Swapping side chains on a minibinder for the Saccharothrix HSP18 transcriptional regulator

Target, the HSP18 transcriptional regulator (possibly just one domain): MAIGDYETVRAAATGDDLSAGQVLSALVLLRRLRDELAGWEPQLIAAARELGTSWAELAPALGVASRQAAERRYLRLRPSELGATAEGTAEGRVRAERDRRAADRAVSQWARDNAASLRSLAGQVGRVDVVVREALAEDDAVALLGPLTAALSRVRATDSGLAAEIQSVNEQAEEVRRDTQTLRDSQTLRDNQ

Starting binder: MNVDEAREIFREVAIRLIRRLAGDEPEALDEALDYFYKEMDEVARDYAEPGEQAAGDPDEMAELIEDLIDTMTQVLEVAFEKIARYQ

This is the structural model for those sequences.
Amino acid sequence: MAIGDYETVRAAATGDDLSAGQVLSALVLLRRLRDELAGWEPQLIAAARELGTSWAELAPALGVASRQAAERRYLRLRPSELGATAEGTAEGRVRAERDRRAADRAVSQWARDNAASLRSLAGQVGRVDVVVREALAEDDAVALLGPLTAALSRVRATDSGLAAEIQSVNEQAEEVRRDTQTLRDSQTLRDNQ
Amino acid sequence: MNVDEAREIFREVAIRLIRRLAGDEPEALDEALDYFYKEMDEVARDYAEPGEQAAGDPDEMAELIEDLIDTMTQVLEVAFEKIARYQ
Repeated sequence: MAIGDYETVRAAATGDDLSAGQVLSALVLLRRLRDELAGWEPQLIAAARELGTSWAELAPALGVASRQAAERRYLRLRPSELGATAEGTAEGRVRAERDRRAADRAVSQWARDNAASLRSLAGQVGRVDVVVREALAEDDAVALLGPLTAALSRVRATDSGLAAEIQSVNEQAEEVRRDTQTLRDSQTLRDNQ
Repeated sequence: MNVDEAREIFREVAIRLIRRLAGDEPEALDEALDYFYKEMDEVARDYAEPGEQAAGDPDEMAELIEDLIDTMTQVLEVAFEKIARYQ
């Protein structure tokens, strides 16, 4: 953590005559510092281990009673390996979130481009599913996607043909996400060259 | 307000904040601005078509602008982190 970052946030928080933009940037920086501090602990533990520090020596430094507690704390603080690949850097996390938002927008646009089909399916499902029926009252076809997905297991028990139609919608939405991510991955590689 | 206007306002304010935080550290400033400009160009491309699709629908435009601001804020966070690494 840089001392200048801390002092920037501290100055903004103490009520100087800052513009709205300056306060906004201080809030952004505050959130970033909190996340960075949380990430530094496992990095410092790893560095101590590389220098030969035992878990028993680490325990009091971490404020825990035993080496087993120290090791468990370290394992808990590391990023999950499920989905934790290149997204471990701050740049990687921001790009992944932008990609996710772009995929969400693509699915929303697809739903609006297919609103008649989605409403027709939701009308059929709504005969037996109250959540889908209530979602039909929404103006935006995007509102139907969640309820339809949630209804799949319930509909499968009584109408396999209708369940197959719901599954087809889910698969099409997932394909839109994958295609968007693929295009963005290709663009990222091209821009970095 | 549309996405182009919101982006330009954010960009202008963000550049001033980056310069203030970098102070007299030219390497920090160069790295942060290079990153910020590159990412903001990509953001402009990401929101061009959605901005056209949301034109004429105030509720859709407002949601898109909130999404845009969240994205640009995350970019700005990384630019600030690049500055912090020089201290």

All structures and binding outcomes here are computer predictions, and none has been measured.

1. The first mutant is I9R/E39Q/K82I. Binder Ile9, in helix 1, has no lasting target contact, Glu39 in helix 2 forms salt bridges with target Arg95 and Arg98, and Lys82 in helix 3 pairs with target Glu91. It ranks higher and becomes the working design. Gln39 hydrogen-bonds to Arg98, Ile82 only grazes Glu91, and Arg9 makes no steady contact. The binder repositions, with its Arg85 taking over the Glu91 bridge, which may offset losing the lysine. No single swap can be credited.

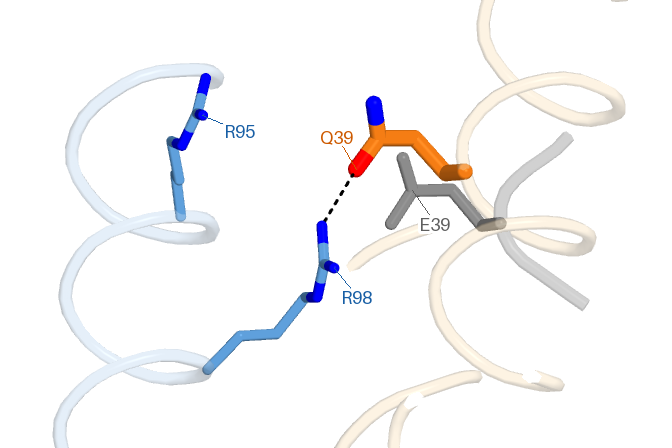
E39Q beside target Arg95 and Arg98, with the old side chain gray, the new one orange and target residues blue. Dashes in these pictures mark polar contacts in a single prediction; the description keeps to bonds found in a majority of the models.

2. Next is Q53L/D70N. Gln53, in helix 2, rests against target Gln109, while Asp70 in helix 3 bridges to target Arg31. Computed binding goes down. Leu53 still meets Gln109, but Asn70 only brushes target Arg31 and Arg101, and the binder shifts. Neutralizing an acid among arginines is a plausible cost.

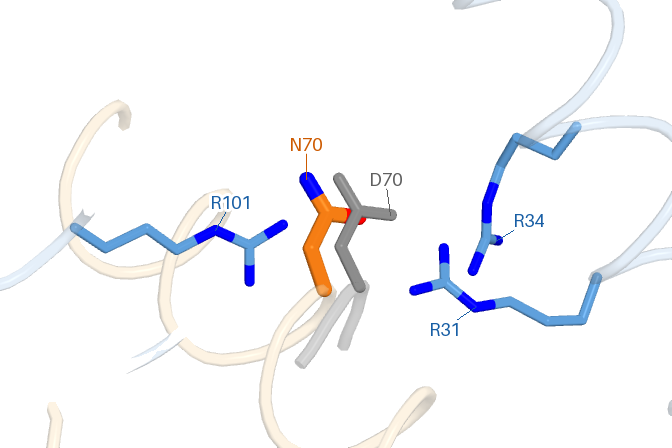
D70N with target Arg31, Arg34 and Arg101.

3. In E42Y/Y47F/Q74K, helix 2 gives up Glu42, paired with target Arg98 but close to the acidic Asp191, and Tyr47, hydrogen-bonded to target Arg105. Gln74 in helix 3 lies against target Val94. The mutant ranks lower. Tyr42 touches Arg98 and Asp191, Phe47 keeps its Arg105 packing without the hydrogen bond, and Lys74 merely skims its neighbors. Lost polar bonds and looser packing could both contribute.

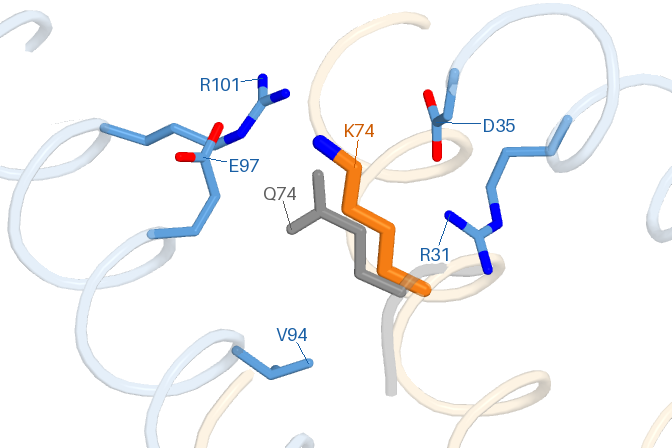
Q74K among target Arg31, Asp35, Val94, Glu97 and Arg101.

4. E42M/V78L replaces the same glutamate along with helix 3's Val78, which sits against target Ala90, Glu91 and Val94. Computed binding drops sharply. Met42 contacts Arg98 and Asp191, and Leu78 keeps valine's partners, but binder Asp70, Gln74 and Arg85 lose their contacts with target Arg31, Val94 and Glu91. Perhaps the larger leucine props the helices apart.

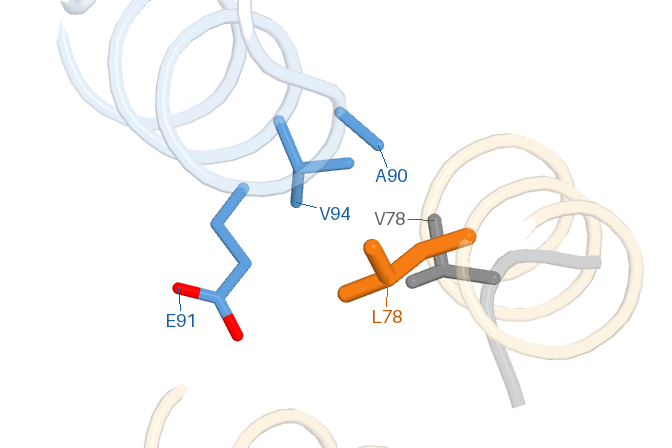
V78L against target Ala90, Glu91 and Val94.

5. E42F/R45E/R85E touches three salt bridges: binder Glu42 to target Arg98, Arg45 (helix 2) to Asp191, and Arg85 (helix 3) to Glu91. This one ranks far lower. The binder docks differently, with Phe42 at target Arg93, Glu85 at target Arg101 and Arg105, and Glu45 unpartnered. Two charge reversals opposite target acids probably disfavor the earlier arrangement.

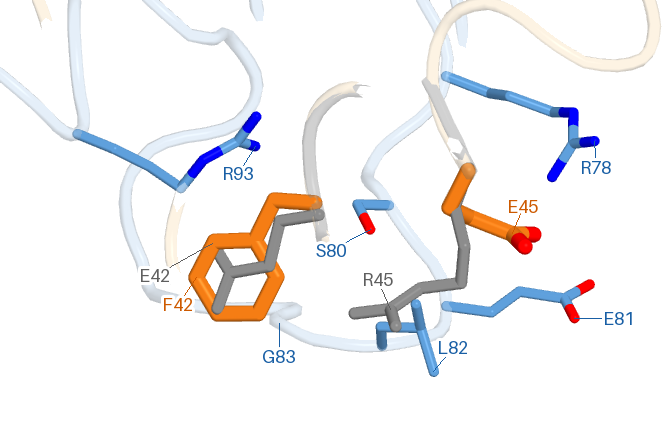
E42F and R45E, with the old binder overlaid on the new pose, near target Arg78, Ser80, Glu81, Leu82, Gly83 and Arg93.

6. Q39F/D46Y puts aromatics on helix 2, where Gln39 hydrogen-bonds to target Arg98 and Asp46 bridges target Arg98 and Arg184. Computed binding falls a long way. No reliable docking emerges, so the new contacts are unknown. Removing an acid that serves two arginines is a likely problem, though the added bulk could matter too.

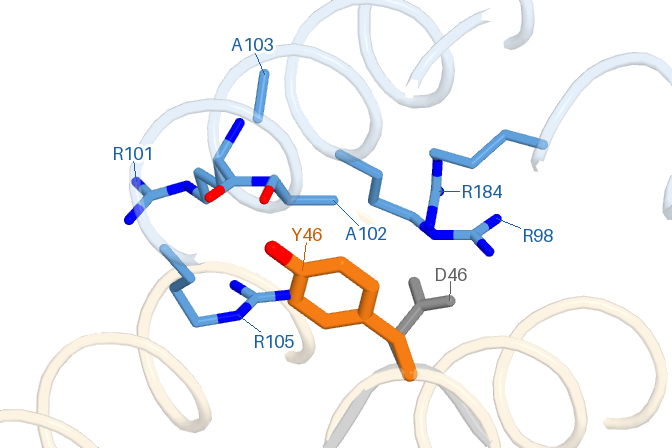
D46Y, overlaid on the earlier design's pose, with target Arg98, Arg101, Arg105 and Arg184.

7. E42L/Q74F returns to binder Glu42, between target Arg98 and Asp191, and Gln74, against target Val94. Computed binding goes up, and this becomes the working design. Leu42 lies along Arg98, and Phe74 spreads over target Arg93, Val94 and Glu97. Binder Asp70 and Glu81 gain bridges to target Arg101 and Arg93, although Gln39 loses its hydrogen bond. The ring plausibly buries more surface, valine and the carbon stems of charged residues alike, while leucine removes an acid near Asp191.

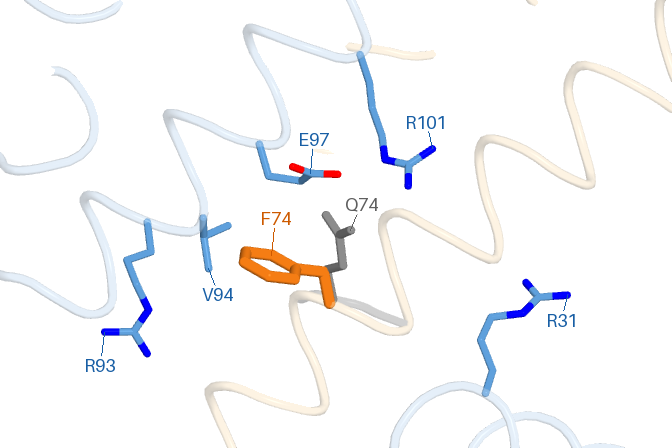
Q74F with target Arg31, Arg93, Val94, Glu97 and Arg101.

8. L42I/Q53S alters the new leucine at target Arg98 and the glutamine at target Gln109. The mutant ranks much lower, and its placement is too uncertain to read contacts. Isoleucine branches closer to the backbone and may fit poorly, while serine may be too short to reach Gln109.

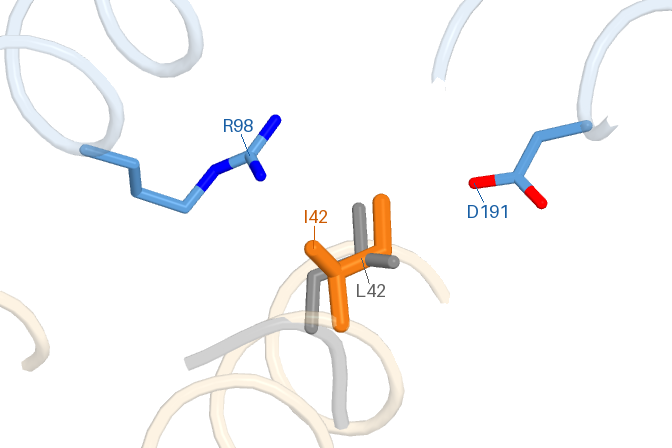
L42I near target Arg98 and Asp191.

9. With R20M/L42R/V75A, the swaps fall on Arg20 in helix 1, which has no regular target partner, Leu42 against target Arg98, and Val75 in helix 3, just grazing target Val94. Computed binding plunges, leaving no trustworthy docking. An arginine facing Arg98 could be repelled, and the other swaps might disturb the binder's own fold.

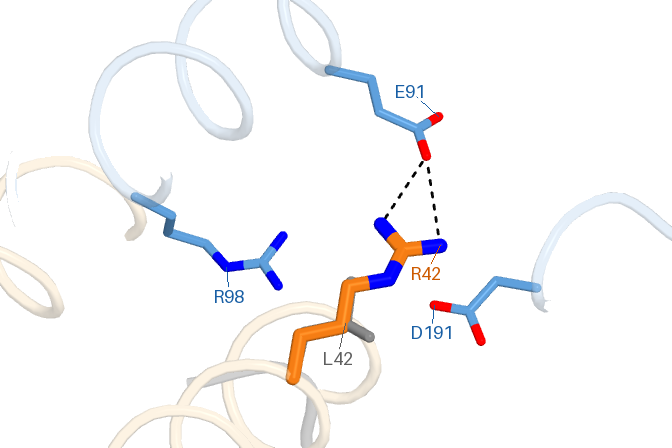
L42R with target Glu91, Arg98 and Asp191.

10. Now consider R45Q/E63R/E77R. Binder Arg45 bridges target Asp191 but also sits near target Arg98. In helix 3, Glu63 brushes target Arg112 and Glu77 has no stable contact. The ranking is about unchanged, so the working design stays. Gln45 only skims Asp191, Arg63 lies against Arg112, and Arg77 remains free. The binder shifts and its Glu60 loses the bridge to Arg112. At position 45, losing an attraction and a repulsion may roughly cancel.

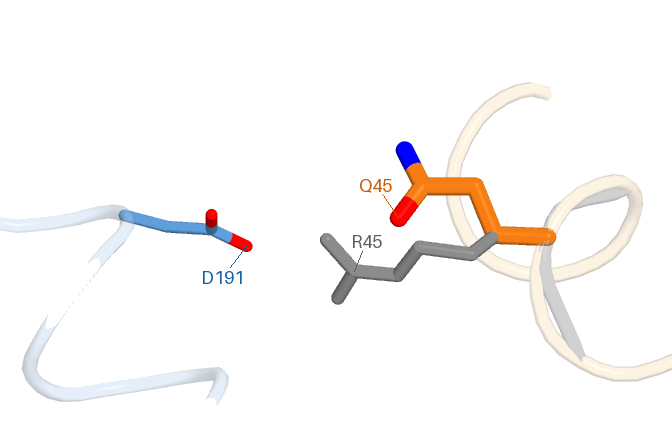
R45Q near target Asp191, with the old binder overlaid on the new pose.

11. E60V/E66L replaces two helix 3 acids. Glu60 both touches and charge-pairs with target Arg112, whereas Glu66 has no steady partner. The result ranks lower. Val60 keeps the touch without the charge, Leu66 stays clear, and a shift brings binder Glu63 near target Asp140. The missing bridge and that acid-acid approach are reasonable suspects.

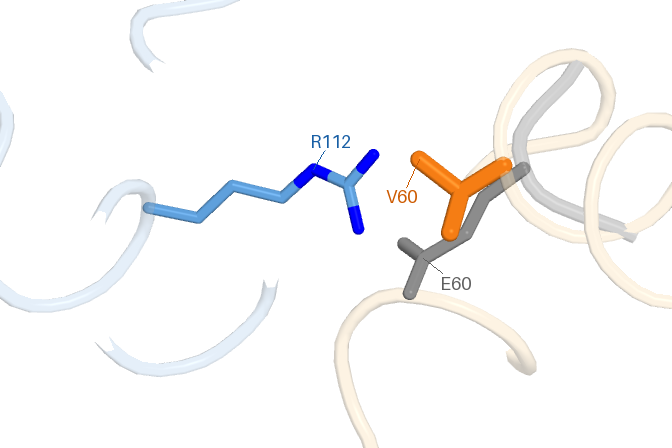
E60V at target Arg112, with the old binder overlaid on the new pose.

12. F74Y/E77K/F80H stays within helix 3. Phe74 covers target Arg93, Val94 and Glu97, Glu77 is unengaged, and Phe80 leans on target Arg32. Down goes the computed binding. Tyr74 keeps the same partners, while neither Lys77 nor His80 holds a target contact. Losing the Arg32 packing may be responsible, so tyrosine alone cannot be blamed.

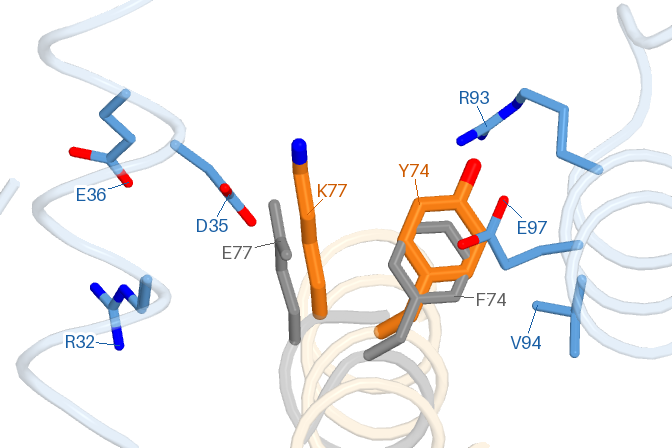
F74Y and E77K with target Arg32, Asp35, Glu36, Arg93, Val94 and Glu97.

13. E60N/E77Y again swaps the binder acid paired with target Arg112 and the unengaged Glu77. It ranks below the working design. Asn60 hydrogen-bonds to Arg112, Tyr77 grazes target Asp35 and Leu37, and the shifted binder again puts Glu63 near target Asp140. A neutral hydrogen bond may be a poor substitute for the bridge, though mutant 10 loses that bridge without a net cost.

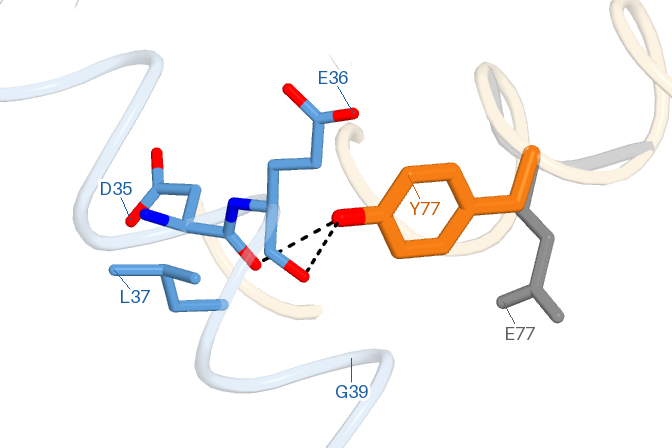
E77Y near target Asp35, Glu36, Leu37 and Gly39, with the old binder overlaid on the new pose.

14. V43Q/I69D makes two hydrophobic positions polar. Val43 in helix 2 lightly touches target Arg98, and Ile69 in helix 3 has no consistent target contact. Computed binding goes far down, with no dependable placement. Those sparse contacts do not explain it, but the residues may support the binder's own helix packing.

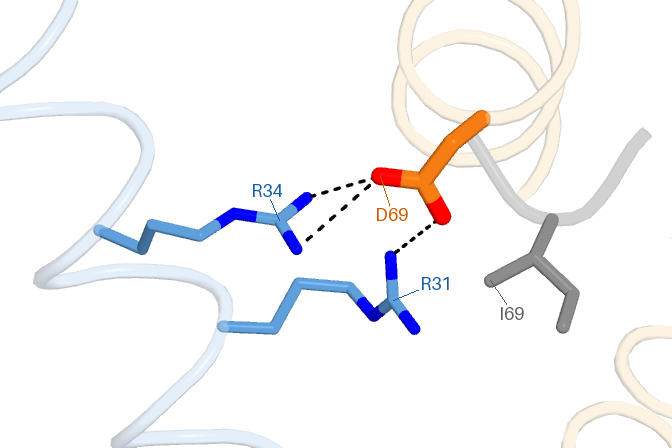
I69D with target Arg31 and Arg34.

15. R20S/V43E/R45I changes the binder's unpartnered Arg20, Val43 at the edge of target Arg98, and Arg45, bridged to target Asp191. The ranking falls steeply and the docking becomes uncertain. An acid near Arg98 sounds attractive, but if position 43 is partly buried, a charge there would be costly. The other swaps cloud that inference.

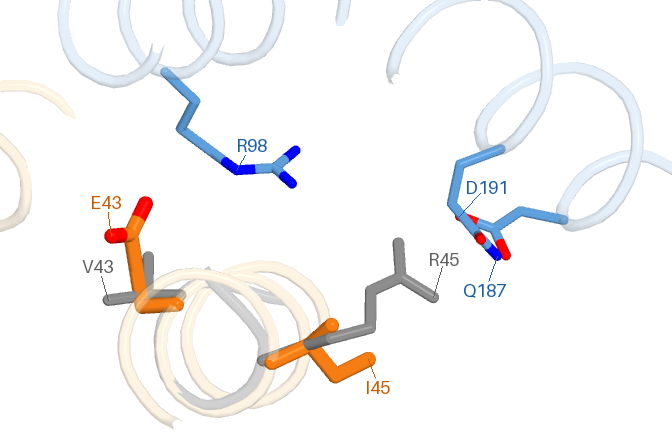
R45I and V43E, overlaid on the earlier design's pose, with target Arg98, Gln187 and Asp191.

16. In K38V/E60F/L76I, Lys38 of helix 2 starts out bridged to target Glu91 and Glu60 to target Arg112, while Leu76 of helix 3 brushes target Val28. This mutant ranks far lower. Val38 and Ile76 hold no target contact, Phe60 scarcely reaches Arg112, and binder Glu63 nears target Asp140. A new backbone hydrogen bond between binder Asp46 and target Arg105 apparently cannot repay two lost bridges.

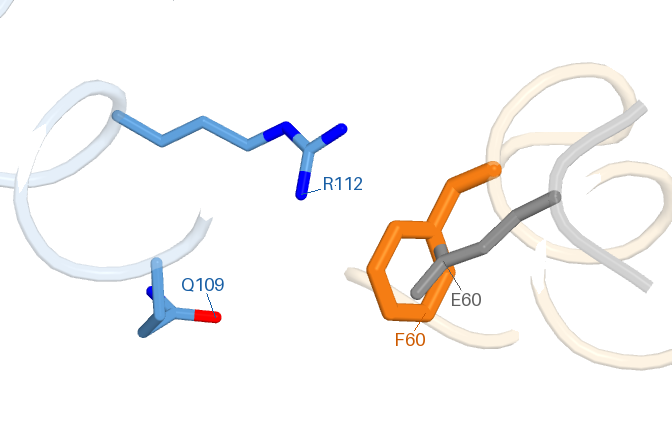
E60F with target Gln109 and Arg112.

17. Y35F/Q53R acts on widely separated parts of helix 2, where Tyr35 rests on target Glu91 and Val94 and Gln53 on target Gln109. The mutant ranks higher and is carried forward. Phe35 adds target Ala90 to its contacts, Arg53 hydrogen-bonds to Gln109, and binder Val43 and Val75 settle against target Arg98 and Val94. Dropping the hydroxyl may allow snugger packing, but either swap could supply the gain.

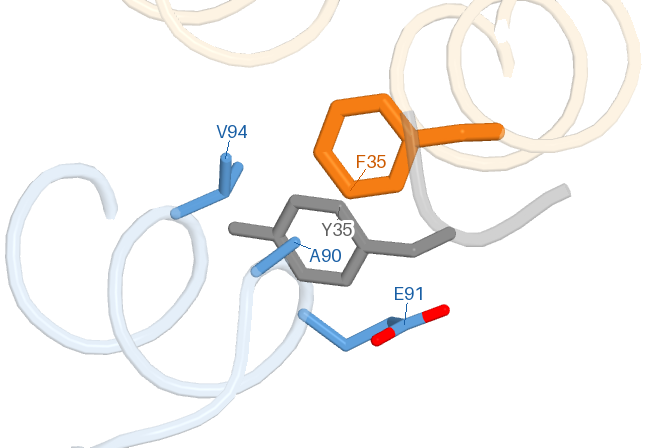
Y35F against target Ala90, Glu91 and Val94.

18. V43P/V78A replaces the binder valine against target Arg98 and the one against target Ala90 and Val94. Computed binding goes down heavily. Pro43 still meets Arg98, but Ala78 hardly reaches its partners. Proline probably strains helix 2, and alanine may leave a gap.

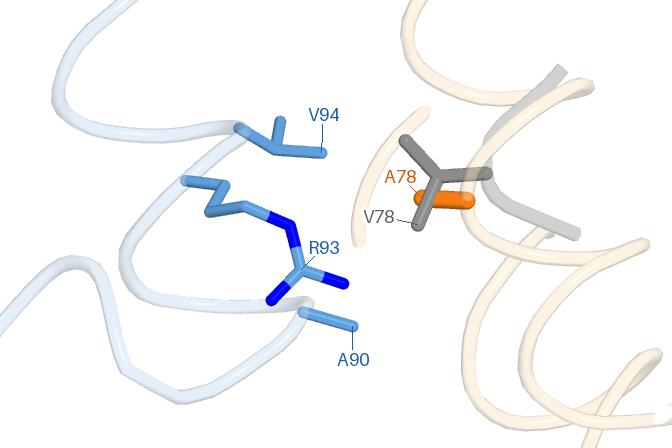
V78A with target Ala90, Arg93 and Val94.

The best design overall is mutant 17, which carries I9R/Y35F/E39Q/E42L/Q53R/Q74F/K82I. It ranks far above the starting binder, and its interface is predicted with confidence.

Final binder: MNVDEARERFREVAIRLIRRLAGDEPEALDEALDFFYKQMDLVARDYAEPGERAAGDPDEMAELIEDLIDTMTFVLEVAFEIIARYQ

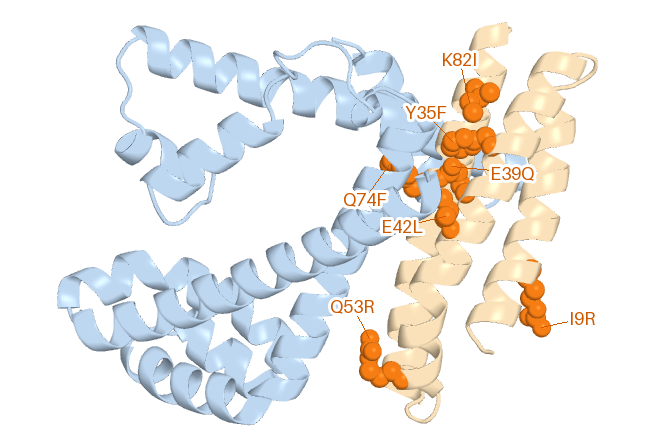
The final complex, with the target pale blue, the binder pale orange and side chains that differ from the start as orange spheres.

So what does this target want? The predictions favor close hydrophobic packing around its Ala90 and Val94, supplied by binder Phe35, Phe74, Val75 and Val78, with Leu42 and Val43 along target Arg98. Size and shape appear to matter: mutants with leucine or alanine at 78 rank far lower, and only leucine at 42 appears in an improvement.

Beside that patch, the predictions favor acids facing the target's arginines: binder Asp46 for Arg98 and Arg184, Asp67 for Arg101 and Arg105, Asp70 for Arg101, Glu60 for Arg112, and Glu81 for Arg93. Binder Tyr47 and Arg53 add hydrogen bonds to target Arg105 and Gln109. Binder Arg45 pairs with target Asp191, though a mutant with glutamine there holds its rank.

The predictions argue against removing the binder's acids at 46, 60 and 70, putting arginine at 42 or an acid at 45, and placing polar residues or proline at 43. Every mutant combines swaps, so these preferences are inferences from shared outcomes.